# Fitting a minibinder to a PepSY domain

The binder covers a surface made of one helix, two loops and a few strand residues on a PepSY domain-containing protein from Hyphomicrobiales. All structures and effects described here are computed, not measured.

Target sequence: MCSPAGVIAQSPLHTQPNQKEKQKLAEQIAAEGLNCPRVGVVDDAGKDDRGTMIRIHCRSLNGSASWDVRGIAAKGTDGLRFEAW

Starting design, a 93-residue minibinder: EEEEEEEFSEARVAAIMEKARPVVARLAERIKASGKLTPESARAIKRELKKERYSFARSVGVSSVTANSALNEVLYDMLPPELRAAFRRYFGV

Predicted complex (target, then binder):
Amino acid sequence: MCSPAGVIAQSPLHTQPNQKEKQKLAEQIAAEGLNCPRVGVVDDAGKDDRGTMIRIHCRSLNGSASWDVRGIAAKGTDGLRFEAW
Amino acid sequence: EEEEEEEFSEARVAAIMEKARPVVARLAERIKASGKLTPESARAIKRELKKERYSFARSVGVSSVTANSALNEVLYDMLPPELRAAFRRYFGV
Repeated sequence: MCSPAGVIAQSPLHTQPNQKEKQKLAEQIAAEGLNCPRVGVVDDAGKDDRGTMIRIHCRSLNGSASWDVRGIAAKGTDGLRFEAW
Repeated sequence: EEEEEEEFSEARVAAIMEKARPVVARLAERIKASGKLTPESARAIKRELKKERYSFARSVGVSSVTANSALNEVLYDMLPPELRAAFRRYFGV
């Protein structure tokens, strides 16, 4: 597979991730010590001096709660960093 | 490679979260005793949760993502309200 690293970061932000991309996001978010077991809609969140941002909608393990995670595609990097919204 | 979406009944989720409680209990007490979360302490807690995630996932038979979620969500539930806002800021619950 010749896809660029960080498929979500390379895709148009208005295009929603498929299940494989959602699973990869969930794994990447968990790797940074945040919680997003169920990735839903991903929205463009603009940009600032840290880079291009996305808003990742998350649902809790049992689906009863929801929150957001910020993904940051920093200028000059291939991957996303994550922080709590 | 893998395309999977774990789906669990309410009863299964409850059981997973109950098993997570003793795993994070000392972390919860440490956070409560300190009375605050800082970038430094949050980073240290994330490292400890990462250490526990693999063993927990194996013990309950779930993916590492599900294990991570259970540990974080139970830890959050064990904190008093004033600490939950700080926890959410650093851990995304």

The target's helix presents A26, E27 and A30. One loop carries G33, L34, N35 and P37, the other carries S60, L61 and N62, and strands contribute W67 and A84. The binder meets this surface mainly through its helix 3, helped by helices 1 and 2 and its C-terminal end.

Edits are always in the binder. Each candidate is built from, and compared with, the best design so far, called the template.

## The chain ends and the start of helix 3

Q: What does R89Y, in helix 4, do?

A: It is predicted to weaken binding. R89 only grazes target A84, and the tyrosine finds no lasting partner. The binder shifts, gaining hydrogen bonds to target N62 and N35 while losing contacts with target G33, L34 and N35, including the hydrogen bond from binder N68. That rearrangement may matter more than the small local loss. R89 stays.

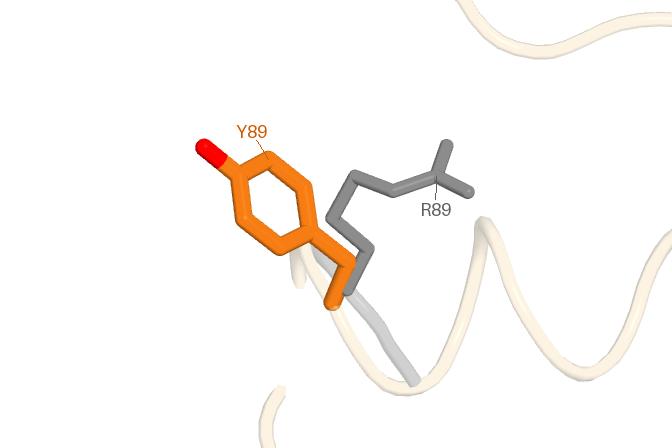
R89Y, with the old binder laid onto the new pose and no target residue near enough to draw; close-ups show old side chains in gray, new ones in orange and target residues in blue. Only one of the repeated predictions is pictured each time, with dashes for its possible hydrogen bonds; the text follows the consensus of the predictions, so the two can differ.

Q: How does E3D fare in the N-terminal loop?

A: It is predicted to be tolerated, without benefit. E3 rests against target K20, a contact the shorter aspartate does not hold, while binder F8 picks up target L61. The K20 contact seems dispensable. The template is unchanged.

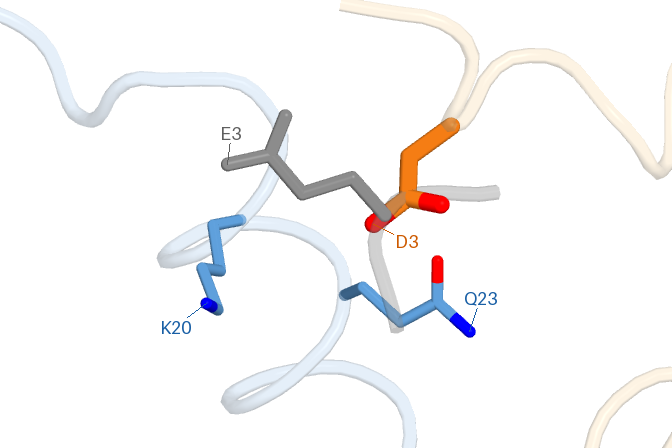
E3D with target K20 and Q23.

Q: What about V65Y, in helix 3?

A: This candidate comes out behind in the prediction. V65 lies against A26 and E27 on the target's helix; with tyrosine, the binder cannot be placed reliably. A large ring may not fit where the two helices meet. Valine is retained.

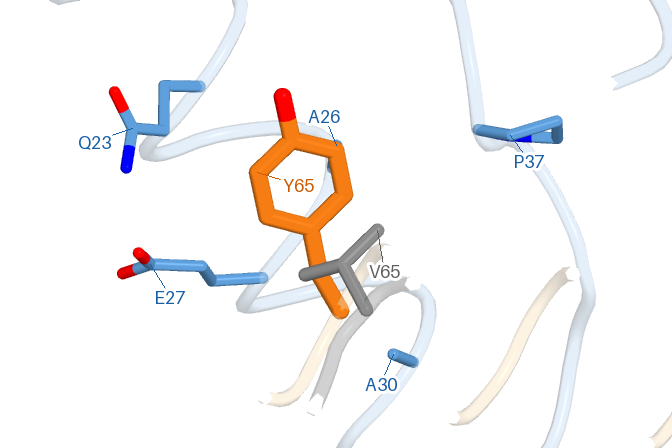
V65Y with target Q23, A26, E27, A30 and P37.

Q: What follows from G92A, in the C-terminal loop?

A: It is predicted to strengthen binding. The glycine backbone hydrogen-bonds to target W67, whereas the alanine in this model merely brushes target N35, so the contacts do not explain the gain. Alanine is less flexible than glycine and may steady the tail. G92A enters the template.

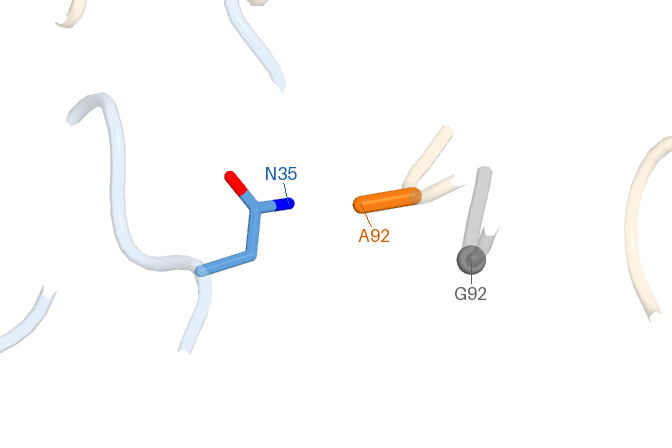
G92A with target N35, the old binder laid onto the new pose.

Q: How do F8L and V65M perform together?

A: The pair makes a poorer predicted binder. In the N-terminal loop, F8 has a faint contact with target R38 that leucine lacks. Methionine lies against target A26 and E27 just as valine does, so its extra length gains no new partner. The loss cannot be assigned to either edit, and neither is kept.

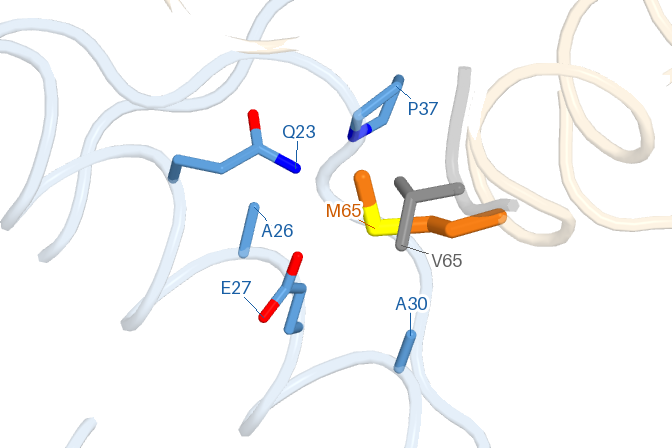
V65M with target Q23, A26, E27, A30 and P37.

## The middle of helix 3 and the N-terminal loop

Q: What is the effect of S69V?

A: It is predicted to be severely damaging. S69, in helix 3, sits against target P37, and valine leaves the complex without a dependable pose. Valine is only a little larger, but it branches next to the backbone, which suggests there is very little room here. Serine stays.

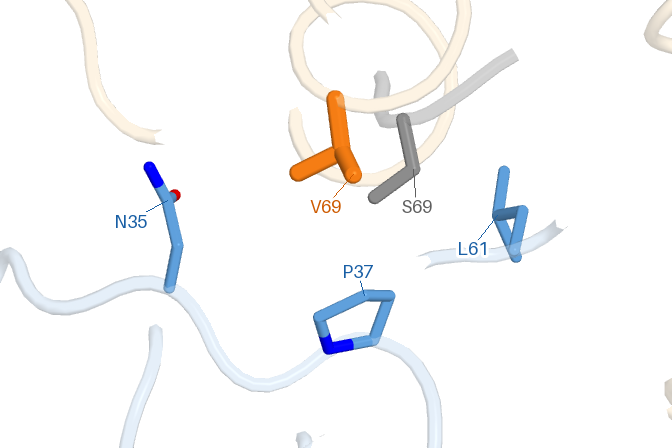
S69V with target N35, P37 and L61.

Q: And S69A?

A: It comes out ahead in the prediction. Alanine keeps serine's contact with target P37 and adds one with target L61. A methyl group plausibly suits these two nonpolar neighbors better than a hydroxyl, and it needs no extra space. The template now carries S69A alongside G92A.

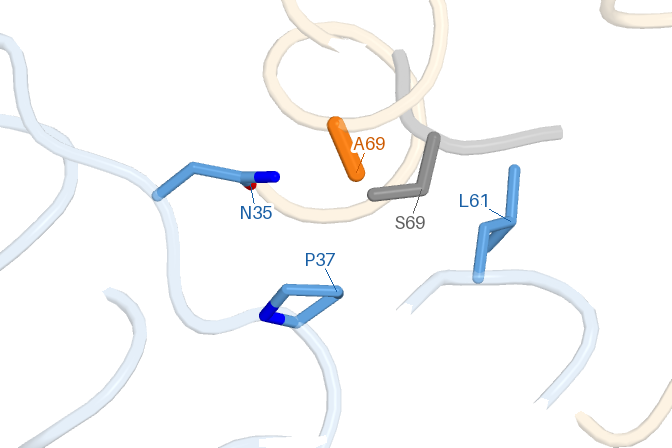
S69A with target N35, P37 and L61.

Q: What happens with A69Y?

A: Predicted binding weakens sharply. Alanine's fit against target P37 and L61 gives way to a complex with no reliable arrangement. The ring probably holds helix 3 away from the target's loops. The edit is dropped.

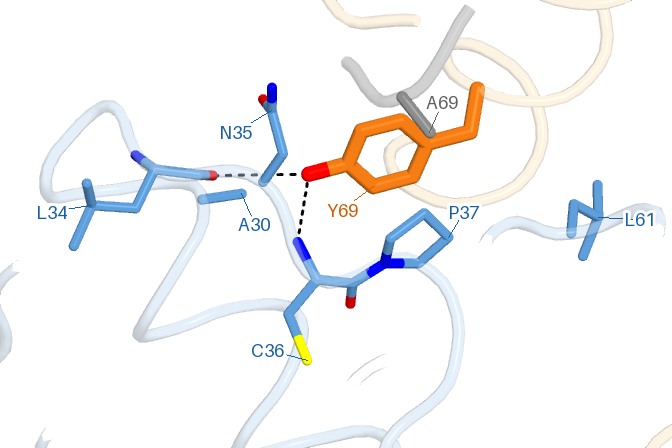
A69Y with target A30, L34, N35, C36, P37 and L61.

Q: How does E5V compare with the template?

A: The two are about level in the prediction. E5, in the N-terminal loop, has no persistent target partner, and valine only skims target Q19. Trading a charge for a nonpolar group seems to matter little this far out on the rim. E5 remains.

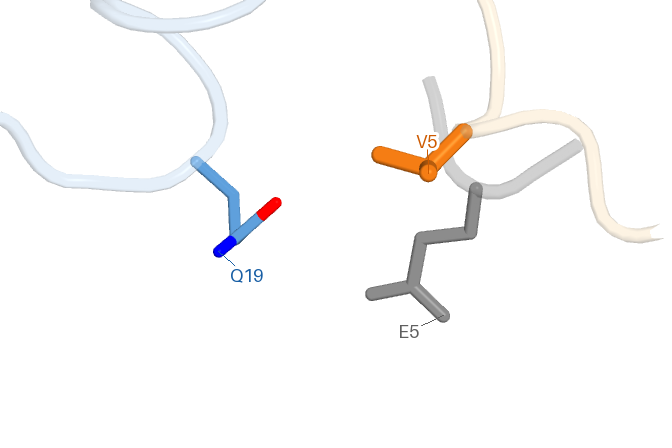
E5V with target Q19.

Q: What does A69Q do?

A: It gives a far poorer predicted binder. Where alanine nestles against target P37 and L61, glutamine yields no trustworthy pose. Although flexible, it is long and ends in a polar amide, a likely mismatch for a tight, nonpolar spot. Alanine stays.

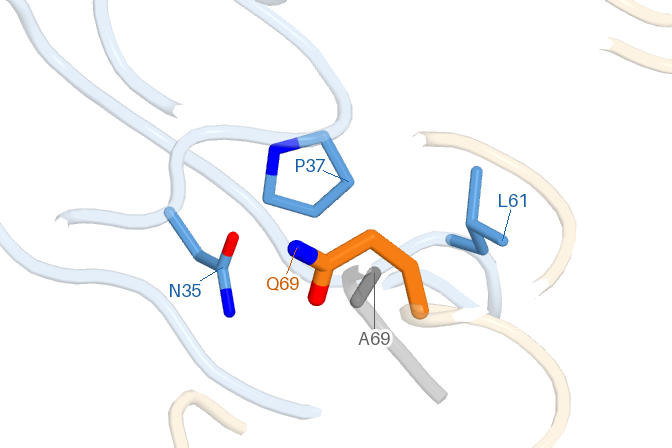
A69Q with target N35, P37 and L61.

Q: What is the result of N68L, in helix 3?

A: It is predicted to weaken binding greatly. N68 lies against target A30 and hydrogen-bonds to the backbone of target L34. Leucine is similar in size but cannot make that bond, and it holds no stable contact.

The binder slides, losing the contacts of its K46, V65 and A69 with target G33, P37 and L61, respectively. New contacts from binder M17 to target L61 and N62, and from binder E73 to target N62, do not compensate. The asparagine appears to fix the position of the helix, and it is retained.

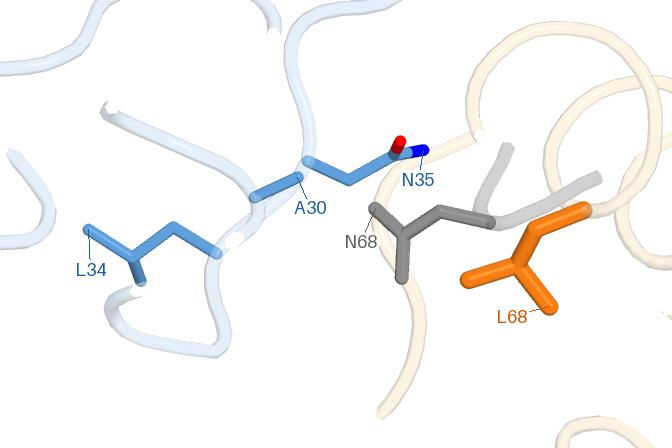
N68L with target A30, L34 and N35.

Q: How does A69F fare?

A: It falls far behind in the prediction. Alanine's packing against target P37 and L61 is replaced by an uncertain pose. Phenylalanine is nonpolar like those neighbors, so, taken with valine, tyrosine and glutamine, it points to size as the main limit here. The template keeps A69.

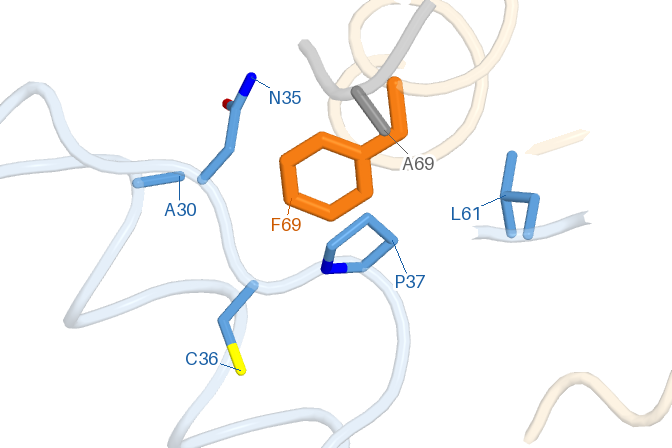
A69F with target A30, N35, C36, P37 and L61.

## Along the face of helix 3

Q: What does the charge reversal E73K do?

A: It is predicted to be damaging. E73 links both target loops, hydrogen-bonding to N35 and the L61 backbone while lying against S60 and L61. Lysine keeps only the packing on L61, and the binder adopts a different pose. Its amino group cannot accept hydrogen bonds as a carboxylate does, which probably accounts for the loss. E73 stays.

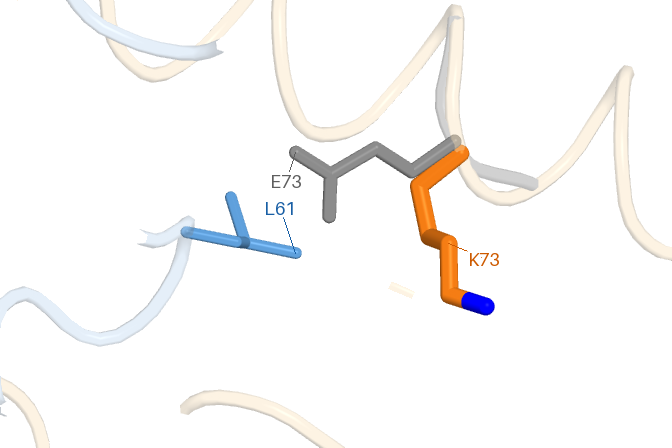
E73K with target L61, the old binder laid onto the new pose.

Q: What comes of V65S?

A: The candidate is a poorer predicted binder. In this template, V65 touches target A26, E27 and P37. Serine keeps the first two and adds hydrogen bonds to E27, but loses P37. Exposed hydrogen bonds compete with water and may not repay the lost nonpolar packing. Together with the tyrosine result, this suggests a preference for a compact hydrophobic residue, and valine remains.

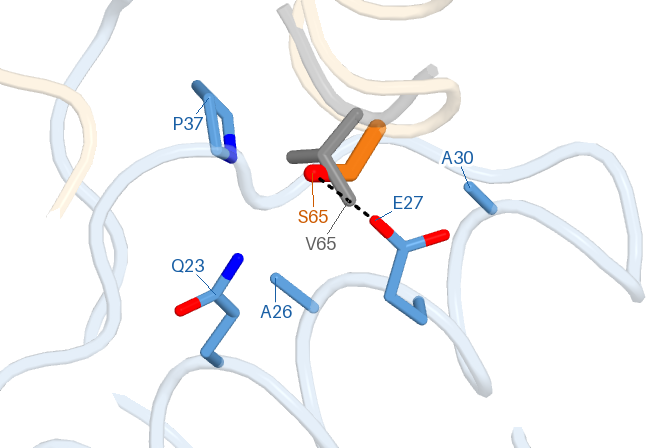
V65S with target Q23, A26, E27, A30 and P37.

Q: What is the effect of N72G?

A: It is predicted to be tolerated, with essentially no change. N72 rests on target N35, and glycine gives up that contact. The asparagine therefore seems to contribute little, unlike binder N68 one turn away. With nothing gained, the template is unchanged.

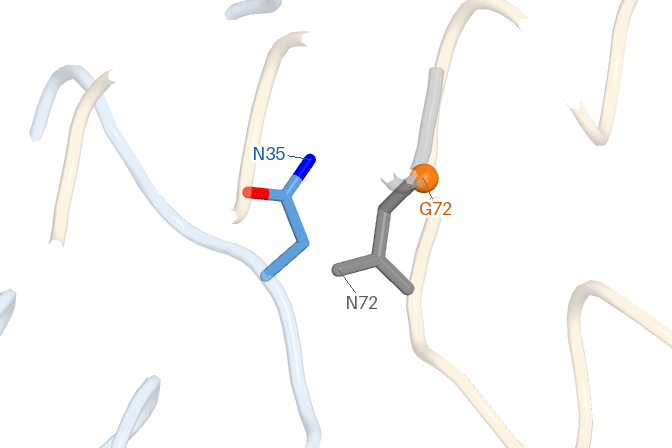
N72G with target N35.

## The binder's loops and the area around target L34 and N35

Q: How do F8L and V62I perform together?

A: The pair is predicted to be advantageous. Both positions lie in binder loops, and neither has a steady target contact before or after, so the contacts offer no explanation. An effect on the binder's own packing is possible. F8L also appeared in the poorer candidate with V65M, but neither edit is tested alone, so neither can take the credit. Both join the template.

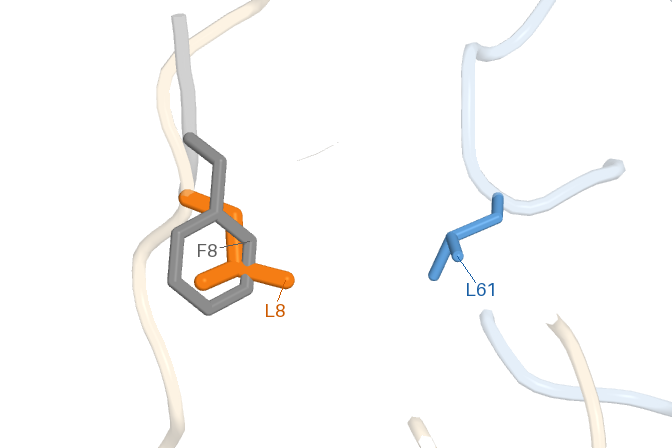
F8L with target L61.

Q: What about Y90W, in helix 4?

A: Predicted binding stays about the same. Tyrosine lightly touches target L34, and tryptophan brushes both L34 and G33. The larger ring apparently buries too little additional surface to matter. Y90 is kept.

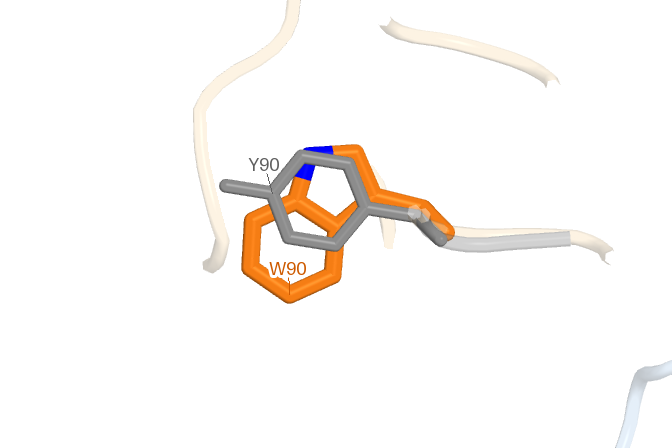
Y90W, with no target residue near enough to draw.

Q: What does N72L do?

A: It is predicted to strengthen binding. Leucine lies against target N35, as asparagine does, so the partner is unchanged. It may cover that surface more effectively, and it favors a helix more than either asparagine or glycine. Either reason would fit glycine's neutral result. N72L goes into the template.

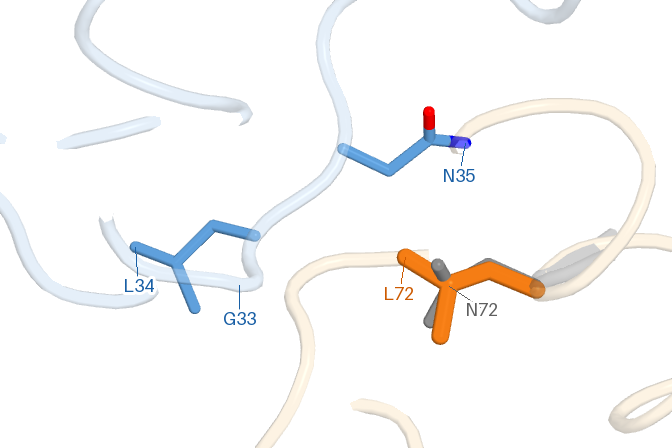
N72L with target G33, L34 and N35.

Q: How does A92V compare?

A: It comes out behind in the prediction. In this template, A92 tucks against target L34 and A84, and its backbone hydrogen-bonds to target W67. Valine touches all three but loses the hydrogen bond, and binder K46 loses its contact with target G33. The branched side chain may push the tail out of position. Alanine stays.

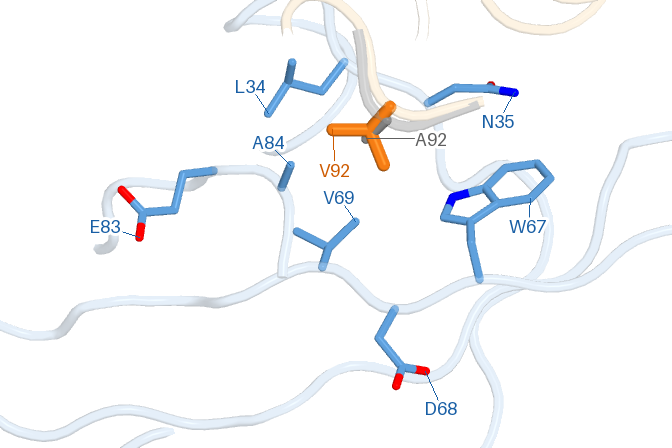
A92V with target L34, N35, W67, D68, V69, E83 and A84.

## The whole interface

The best design carries F8L, V62I, S69A, N72L and G92A. It is a far better predicted binder than the starting design, and its interface is modelled with confidence.

Final sequence: EEEEEEELSEARVAAIMEKARPVVARLAERIKASGKLTPESARAIKRELKKERYSFARSVGISSVTANAALLEVLYDMLPPELRAAFRRYFAV

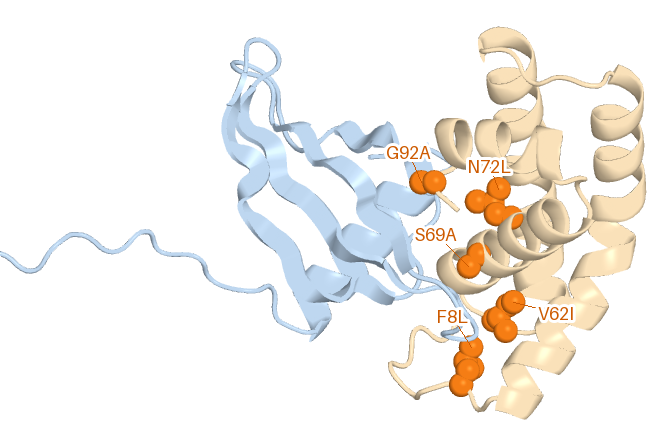
The final complex, with the target in pale blue, the binder in pale orange and the side chains that differ from the start as orange spheres.

What does this target want from a binder? The predictions favor a helix laid closely across the target's two loops and held by well-placed polar groups. Binder position 68 calls for asparagine, bonded to the backbone of target L34, and position 73 for glutamate, bridging target N35 and L61.

Around these anchors, the predictions favor nonpolar side chains sized to the space: valine at binder position 65 against target A26, E27 and P37, alanine at 69 against target P37 and L61, and leucine at 72 over target N35. In the tail, alanine at 92 meets target L34 and A84 while keeping a backbone bond to target W67.

Several supporting contacts go untested by direct edits. Binder V13 and T66 lie against target L61, binder K46 touches target G33, and binder R53 and F91 hydrogen-bond to the backbones of target A30 and N35, respectively. The edits at binder positions 3, 5 and 90 change little, although E3 ends up near the like-charged target E27.

Above all, the predictions argue against anything larger than serine at binder position 69 and against losing the hydrogen bond at 68. They also disfavor lysine at 73, tyrosine or serine at 65, tyrosine at 89 and valine at 92.